# Substitutions in a nanobody against a DUF1643 protein

The starting design was a 118-residue nanobody set against strands and a neighbouring helix of a DUF1643 domain-containing protein from Bacillaceae. CDR1 lay along a strand, CDR2 spanned strand and helix, and CDR3 brought acidic side chains to the helix's lysines. All structures and changes in binding described here were computed, not measured.

Target sequence: MTEVYFSKYCIEAEIKAKFNETGEYRYLLTVPFKGRDNSKHAVVIMKNPSNAGKQDENGKYISDDTVYRVLDYLFKNENNYSKVTILNLFPQIGGETKNIKDNIKTKIGKQFIQKNDKFIRNYLLELSKLKEEYHIIAAWGAYSKITESLYKQRIRDMFGLVKDQNVYRVGKMVGDRQLYPGNGKYWYDYKELLPYPGTGIH

Starting nanobody: QVKLEESGGGLVQAGGSLRLSCAASGSTQLLDSMGWFRQAPGKEREFVADINLAVDIPYYADSVKGRFTIYRDNYKNTVYLQMNSLKPEDTAVYYCNAKNTVDDRDYWGQGTQVTVSS

Folding the sequences together gives this model.
């Protein structure tokens, strides 16, 4: 099997990843970029994590196609970000959303969603104490095979965690829902980060 | 499980310096902070300093600000407490503490004695 690794512009030795004890849930992945001293930090909230941030048998950090593309887009972005942190609506690692659909119905799955929200709340609180400028970027996309009401509820809960902050998006909106990109492939069509409607602006 | 091992304590004259270290082993990727508490005889355990492992922000008790510095090295699982301008009132057993707040778990080391003579 061919693993996808982080690009050469990433500072691999400084990658941070936070998983639960079994490695089935990821709360955070932070990837800093070489040669970036501007201190802008992209905090991207995606749908659910991959195995990106785990280490292969040689101790090298693995990535995946989606994370690679998201990092590449943000590295090339006009804001000249110095690092990217990936957070998620759902903490369960999975390749497709159907595994998440079943998990979020269980007691354990709901508990990990609560733990994920606790982590994010604490993380954003600590981040706000730094002088470093950061941008919160919604990148969770439209729902797929998750029940629409459950997906909308997670988005509402996430806005509760980031309330009073400016939230940005990539791509188009359909009603109150981000349509694209939830997949890094489509991000390249959208050069600018745009305000997410109805958030954090007074 | 997380195991914490402290080192670096000892006897020092007032005005002197010591460096404590705390190495964490086990399921350390779950930790969101590491730091130090101290307890003098007959007193309650009190906070000294810690560092948030997600954003690398240090925090200090007022009594040690400007004299103590907490930092971690490139290993990320070892935290140091540089203690300068030591005073007799700094005499205590110093305990390494690590927290996993997501799972509501605290971990403690066995403690290392710091004695500051006048």
């Amino acid at each position: 099997m061919t693993e996808v690794y982080f690009s050469k512009y990433c500072i691999e030795a400084e990658i941070k990843a936070k998983f639960n004890e079994t490695g089935e849930y990821r709360y955070l992945l932070t990837v800093p970029f070489k040669g970036r001293d501007n201190s802008k930090h992209a905090v991207v909230i995606m749908k659910n994590p991959s195995n990106a941030g785990k280490q292969d048998e040689n101790g090298k950090y693995i990535s995946d196609d989606t994370v690679y593309r998201v990092l590449d887009y943000l590295f090339k972005n006009e804001n000249n970000y110095s690092k990217v942190t990936i957070l998620n609506l759902f903490p369960q690692i999975g390749g497709e959303t159907k595994n998440i659909k079943d998990n979020i119905k269980t007691k354990i799955g709901k508990q990990f969603i609560q733990k994920n929200d606790k982590f994010i709340r604490n993380y954003l609180l600590e981040l706000s104490k730094l002088k470093e400028e950061y941008h919160i970027i919604a990148a969770w996309g439209a729902y797929s095979k998750i029940t629409e009401s459950l997906y909308k509820q997670r988005i509402r809960d996430m806005f509760g965690l980031v309330k009073d902050q400016n939230v940005y998006r990539v791509g188009k909106m359909v009603g109150d829902r981000q349509l694209y990109p939830g997949n890094g492939k489509y991000w390249y069509d959208y050069k600018e980060l745009l305000p997410y409607p109805g958030t954090g602006i007074h | 499980q997380v195991k914490l091992e402290e080192s670096g304590g000892g006897l020092v004259q007032a005005g002197g310096s010591l460096r404590l270290s705390c190495a964490a082993s086990g399921s350390t990727q779950l930790l969101d902070s590491m730091g130090w508490f101290r307890q003098a005889p007959g007193k309650e355990r009190e906070f000294v300093a810690d560092i948030n492992l997600a954003v690398d922000i240090p925090y200090y008790a007022d009594s040690v600000k400007g004299r103590f510095t907490i930092y971690r090295d490139n290993y990320k699982n070892t935290v140091y407490l540089q203690m300068n301008s030591l005073k007799p009132e700094d005499t205590a057993v110093y305990y390494c503490n690590a927290k996993n707040t997501v799972d509501d778990r605290d971990y403690w080391g066995q403690g290392t004695q710091v004695t500051v003579s006048s």

Numbering runs sequentially along each chain. Each step made one substitution in the parent sequence, meaning the best design up to that point.

## CDR3 and CDR2 between helix and strand

Step 1 changed V to Y at position 102 in CDR3, where valine rested against target Y27, K115 and F119. In silico, this lowered the expected affinity, and valine stayed. The variant could not be placed reliably on the target, so crowding by the larger ring was only a possible explanation.

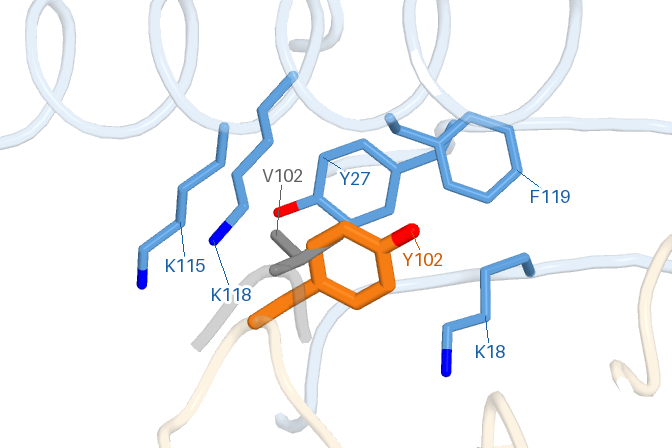
V to Y at position 102, with the old side chain gray, the new one orange, and target K18, Y27, K115, K118 and F119 blue. Only one of the repeated predictions is pictured each time, with dashes for its possible hydrogen bonds; the discussion ignores those that don't recur across predictions.

Step 2 changed L to V at position 53 in CDR2, where leucine only grazed target K16 and K18. The variant was predicted to bind less tightly than the parent sequence and was dropped. No dependable bound structure emerged, and leucine's faint contacts did not explain the loss.

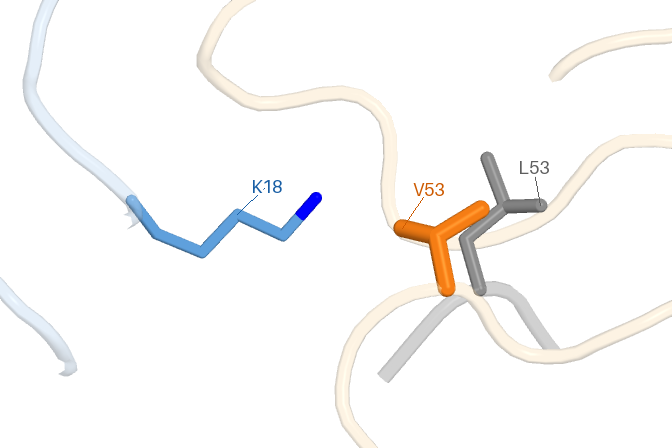
L to V at position 53, beside target K18.

Step 3 changed A to H at position 54, where alanine touched target Y123 and made a backbone hydrogen bond to target K16. Per the model, this probably enhanced recognition greatly, and the variant became the parent sequence. Histidine packed against target K18, F119 and Y123, apparently filling space that a methyl group could not reach. Binder D32 also gained packing and a salt bridge with target K18, while the backbone hydrogen bond to that lysine passed from binder L31 to L30.

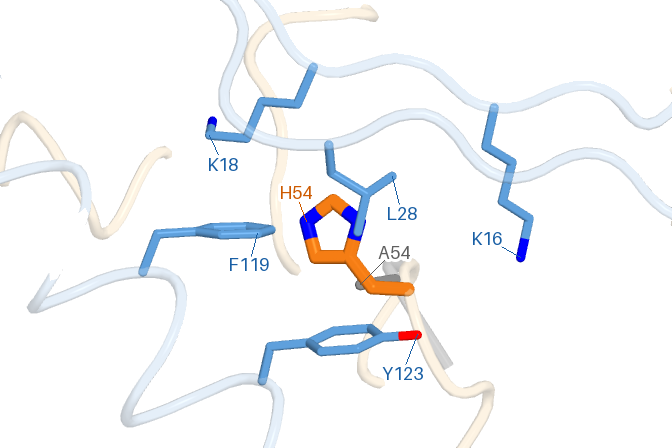
A to H at position 54, among target K16, K18, L28, F119 and Y123.

## Around target K18 and E126

Step 4 changed N to V at position 100 in CDR3, where asparagine lay just within reach of target K18. Against the parent sequence, it likely lost on predicted binding and was set aside. Valine was similarly marginal to the lysine. Binder Y59 gained packing on target K129, but binder V102 left target Y27, suggesting an unfavorable shift in CDR3.

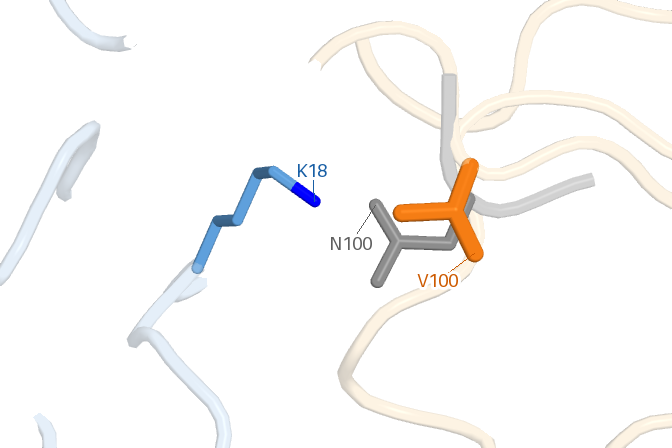
N to V at position 100, near target K18.

Step 5 changed Y to L at position 59 in CDR2, where tyrosine leaned on target E126 and hydrogen-bonded to both it and target K129. In computed binding, the advantage went to the parent sequence. Leucine kept no persistent contact, probably because it is shorter and has no hydroxyl to offer these charged residues.

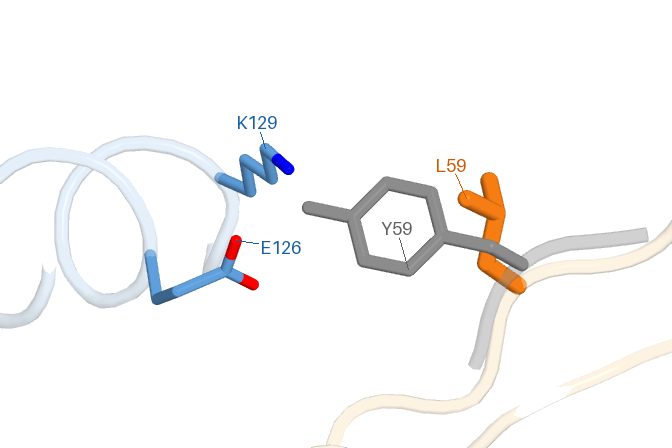
Y to L at position 59, with target E126 and K129.

Step 6 changed D to V at position 32 in CDR1, where aspartate packed against target K18 and formed a salt bridge with it. The modelled association seemed to deteriorate sharply, and aspartate stayed. No trustworthy placement was found, plausibly because the complex depended on the aspartate's particular fit to that lysine.

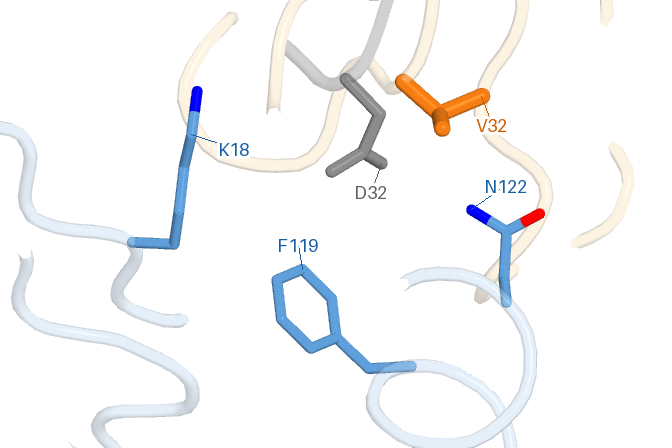
D to V at position 32, with target K18, F119 and N122.

## CDR2 beside target K16 and L130

Step 7 changed D to Y at position 56, where aspartate formed a salt bridge with target K16. In silico, affinity was essentially unaltered, and the parent sequence was kept. Tyrosine only brushed the lysine. However, binder R72 no longer sat near that like charge and binder V55 gained contact with target L130, which may have offset the lost bridge.

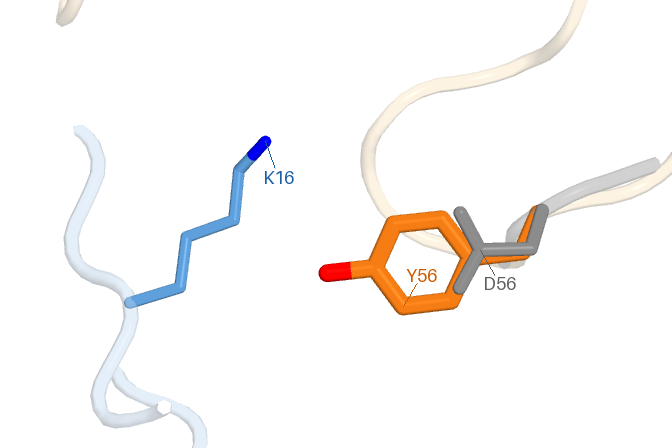
D to Y at position 56, beside target K16.

Step 8 changed I to P at position 57, where isoleucine lay against target E126 and L130. The variant was expected to bind far less tightly than the parent sequence and was discarded. Proline retained only target L130, which binder V55 now touched too. Binder L53 lost a backbone hydrogen bond to target K16, and binder Y75 left target A13. Such scattered losses suggested that proline's constrained backbone had distorted CDR2.

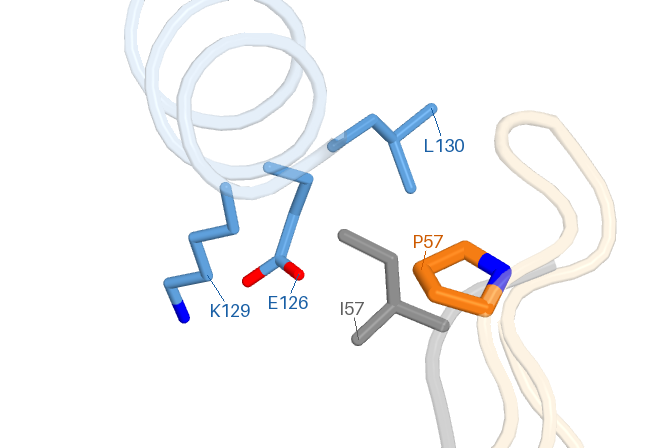
I to P at position 57, with target E126, K129 and L130.

## The margins of target K18

Step 9 changed N to S at position 100, where asparagine made only glancing contact with target K18. Per the model, this probably impaired recognition severely, so asparagine remained. Serine had no lasting target contact. Binder D32 and V102 lost their packing on target K18, and binder L53 lost its backbone bond to target K16. Asparagine may have organized the lysine's surroundings in a way that neither serine nor valine could.

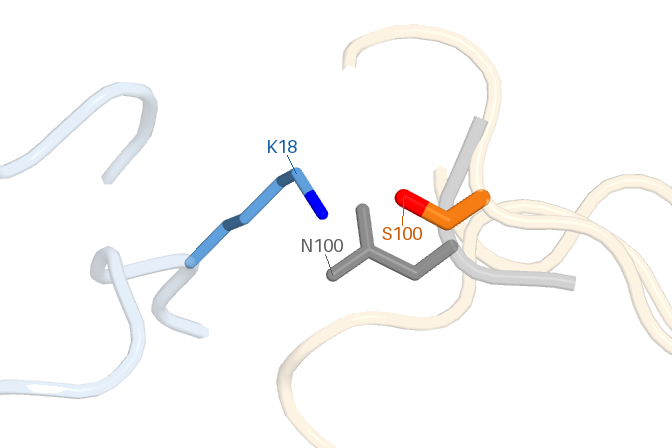
N to S at position 100, near target K18.

Step 10 changed L to Q at position 31 in CDR1, where leucine scarcely met target K18. Against the parent sequence, it likely won on predicted binding and was carried forward. Glutamine itself hardly touched the lysine, but binder Q29 now packed against target A17 and F19 and formed a backbone-to-backbone hydrogen bond with the latter. The benefit appeared indirect, with a better-seated CDR1 outweighing the loss of binder L53's backbone bond to target K16.

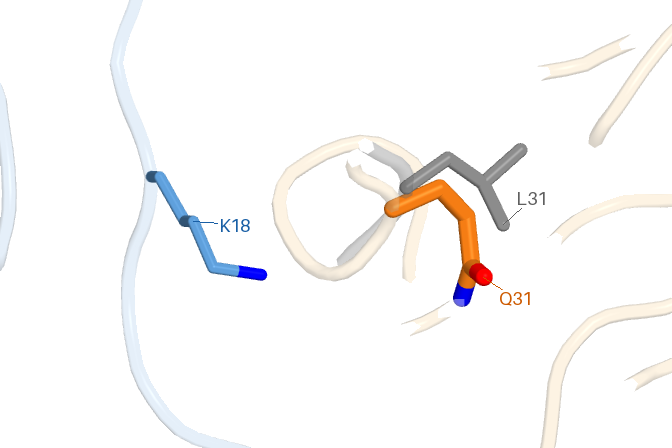
L to Q at position 31, near target K18.

## Charged and nonpolar contacts across the site

Step 11 changed D to E at position 103 in CDR3, where aspartate paired with target K115. The computed comparison was roughly a tie, and the parent sequence stood. Glutamate preserved the salt bridge and added packing on the same lysine, suggesting that an acid of either length could serve here.

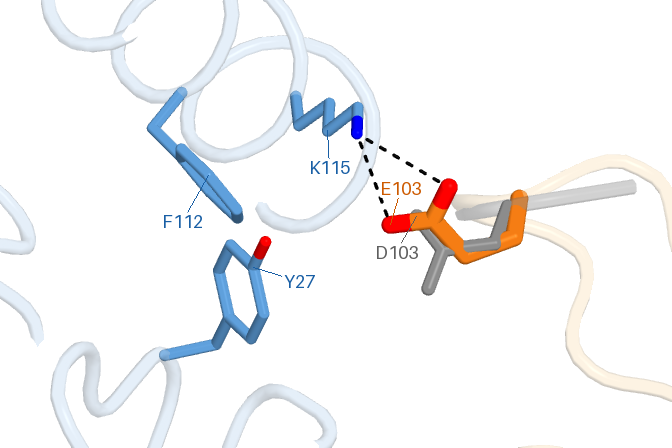
D to E at position 103, with target Y27, F112 and K115.

Step 12 changed D to A at position 32, where aspartate held target K18 through packing and charge. With alanine, the predicted association seemed to weaken greatly, and the substitution was rejected. The variant had no reliable bound arrangement. Since a small side chain fared badly too, valine's branching was unlikely to be the whole problem in step 6.

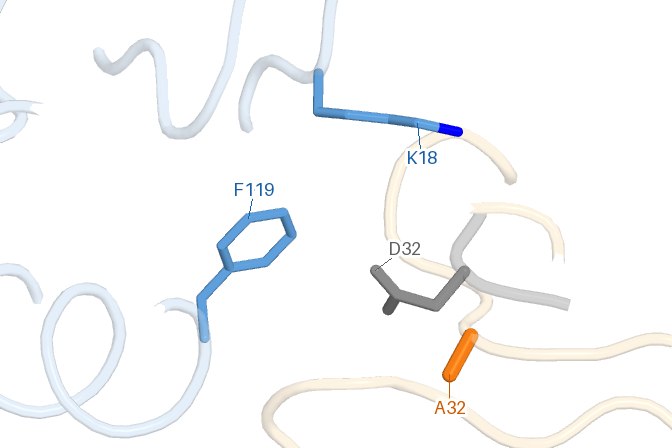
D to A at position 32, with target K18 and F119.

Step 13 changed I to R at position 57, where isoleucine contacted target E126 and L130. In silico, affinity fell, and isoleucine was retained. Arginine formed a salt bridge with target E126 and packed against target K129 and L130, but brought its positive charge close to that lysine. Binder L53 regained its bond to target K16, while binder Q29 lost target A17 and F19. Repulsion and the loosened CDR1 probably cost more than the new contacts returned.

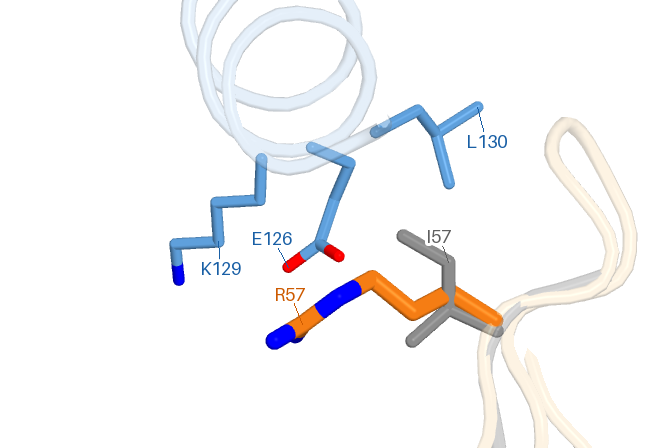
I to R at position 57, with target E126, K129 and L130.

Step 14 changed D to E at position 32, lengthening the acid that lay against target K18. The variant was predicted to bind much less tightly than the parent sequence and was not kept. Glutamate maintained the salt bridge but packed on target F119 instead, and binder Q29 lost its contact with target A17 and its hydrogen bonds to the backbone of target F19 and G53. Charge alone thus appeared insufficient, and the extra methylene may have displaced CDR1.

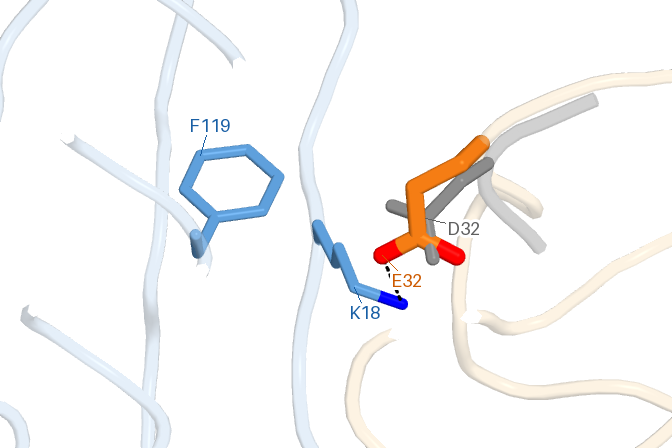
D to E at position 32, with target K18 and F119.

Step 15 changed V to A at position 55 in CDR2, where valine nestled against target Y123, E126 and L127. The advantage in modelled binding lay with the parent sequence. Alanine only skimmed these residues and target L130, and was presumably too small to cover the patch. Binder Q29 also lost its packing on target A17 and F19, and new contacts from binder N52 and L53 did not compensate.

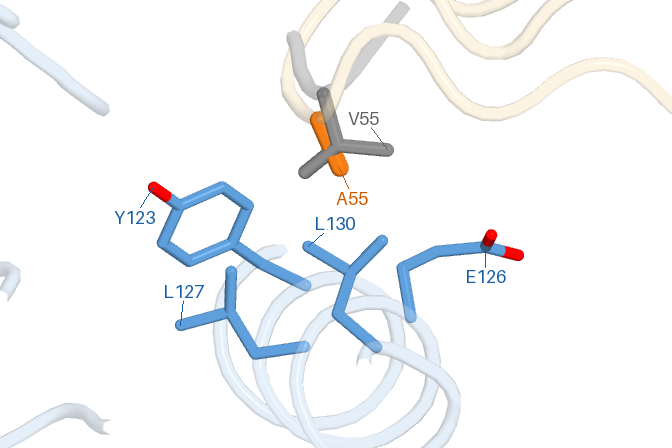
V to A at position 55, facing target Y123, E126, L127 and L130.

## Along target K18 to E21

Step 16 changed L to V at position 30 in CDR1, where leucine made a backbone hydrogen bond to target K18 and rested on target N20 and E21. With valine, the computed association seemed to improve, giving a new parent sequence. Of those contacts, only target N20 was given up. Hydrogen bonds appeared from binder N100 to target K18 and from binder Y107 to target E21, so the shorter side chain may have let CDR3 settle closer.

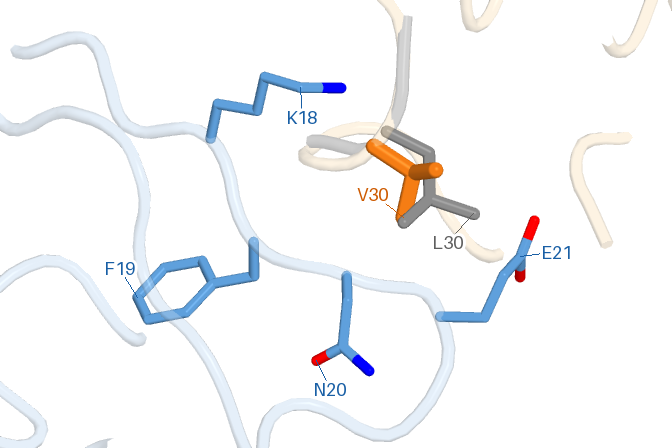
L to V at position 30, alongside target K18, F19, N20 and E21.

Step 17 changed N to Y at position 100, where asparagine now hydrogen-bonded to target K18. Per the model, recognition probably suffered heavily, and asparagine stayed. Tyrosine made only slight contact with the lysine. Binder V102 lost its packing on target K18, binder Q29 left target A17, and binder N74 lost a hydrogen bond to the backbone of target I15. Like valine and serine, tyrosine apparently could not reproduce asparagine's combination of size and polarity.

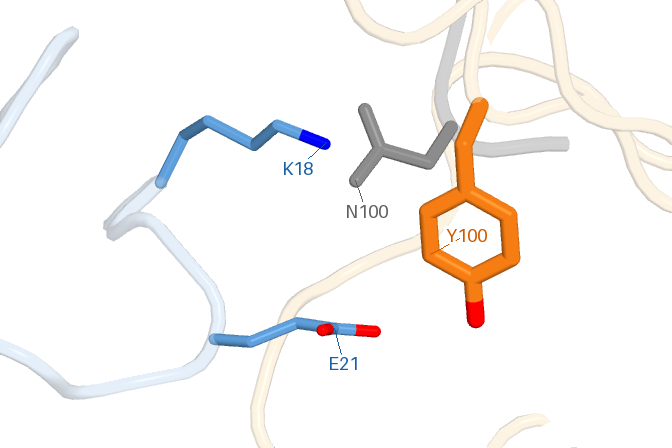
N to Y at position 100, with target K18 and E21.

## The whole interface

The best design came from step 16 and was predicted to bind far better than the start. It carried L to V at position 30, L to Q at position 31 and A to H at position 54.

Final nanobody: QVKLEESGGGLVQAGGSLRLSCAASGSTQVQDSMGWFRQAPGKEREFVADINLHVDIPYYADSVKGRFTIYRDNYKNTVYLQMNSLKPEDTAVYYCNAKNTVDDRDYWGQGTQVTVSS

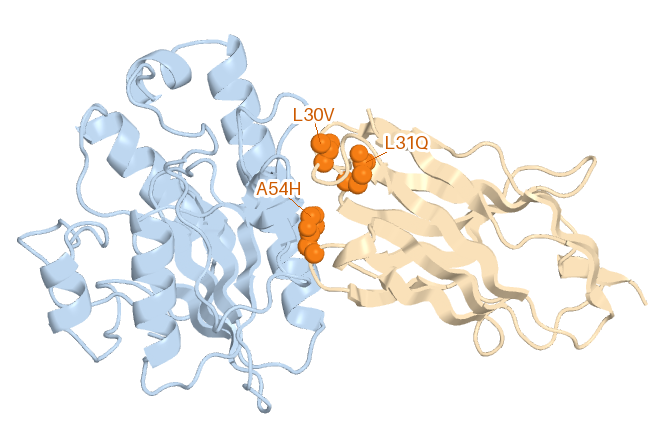
The final complex, with the target pale blue, the binder pale orange and the side chains that differ from the start as orange spheres.

The predictions favored a binder that closely surrounded target K18, with a short acid at position 32, histidine at 54, asparagine at 100 and a compact hydrophobe at 102. Histidine, which also reached target F119 and Y123, gave the largest gain. In CDR1, valine at 30 and glutamine at 31 were preferred to leucines, apparently for the contacts they allowed other residues to make.

Along the target helix, the predictions favored branched nonpolar side chains at binder positions 55 and 57 and a hydrogen-bonding tyrosine at 59. There was latitude at binder position 103, where either acid served, and at 56, where tyrosine matched aspartate.

The substitutions to avoid most were the tested replacements of binder D32, even glutamate, along with serine or tyrosine at 100 and proline at 57. Smaller but clear predicted losses came from valine at 53 or 100, alanine at 55, arginine at 57, leucine at 59 and tyrosine at 102. Around target K18 especially, the predictions favored side chains that matched in length and shape as well as charge.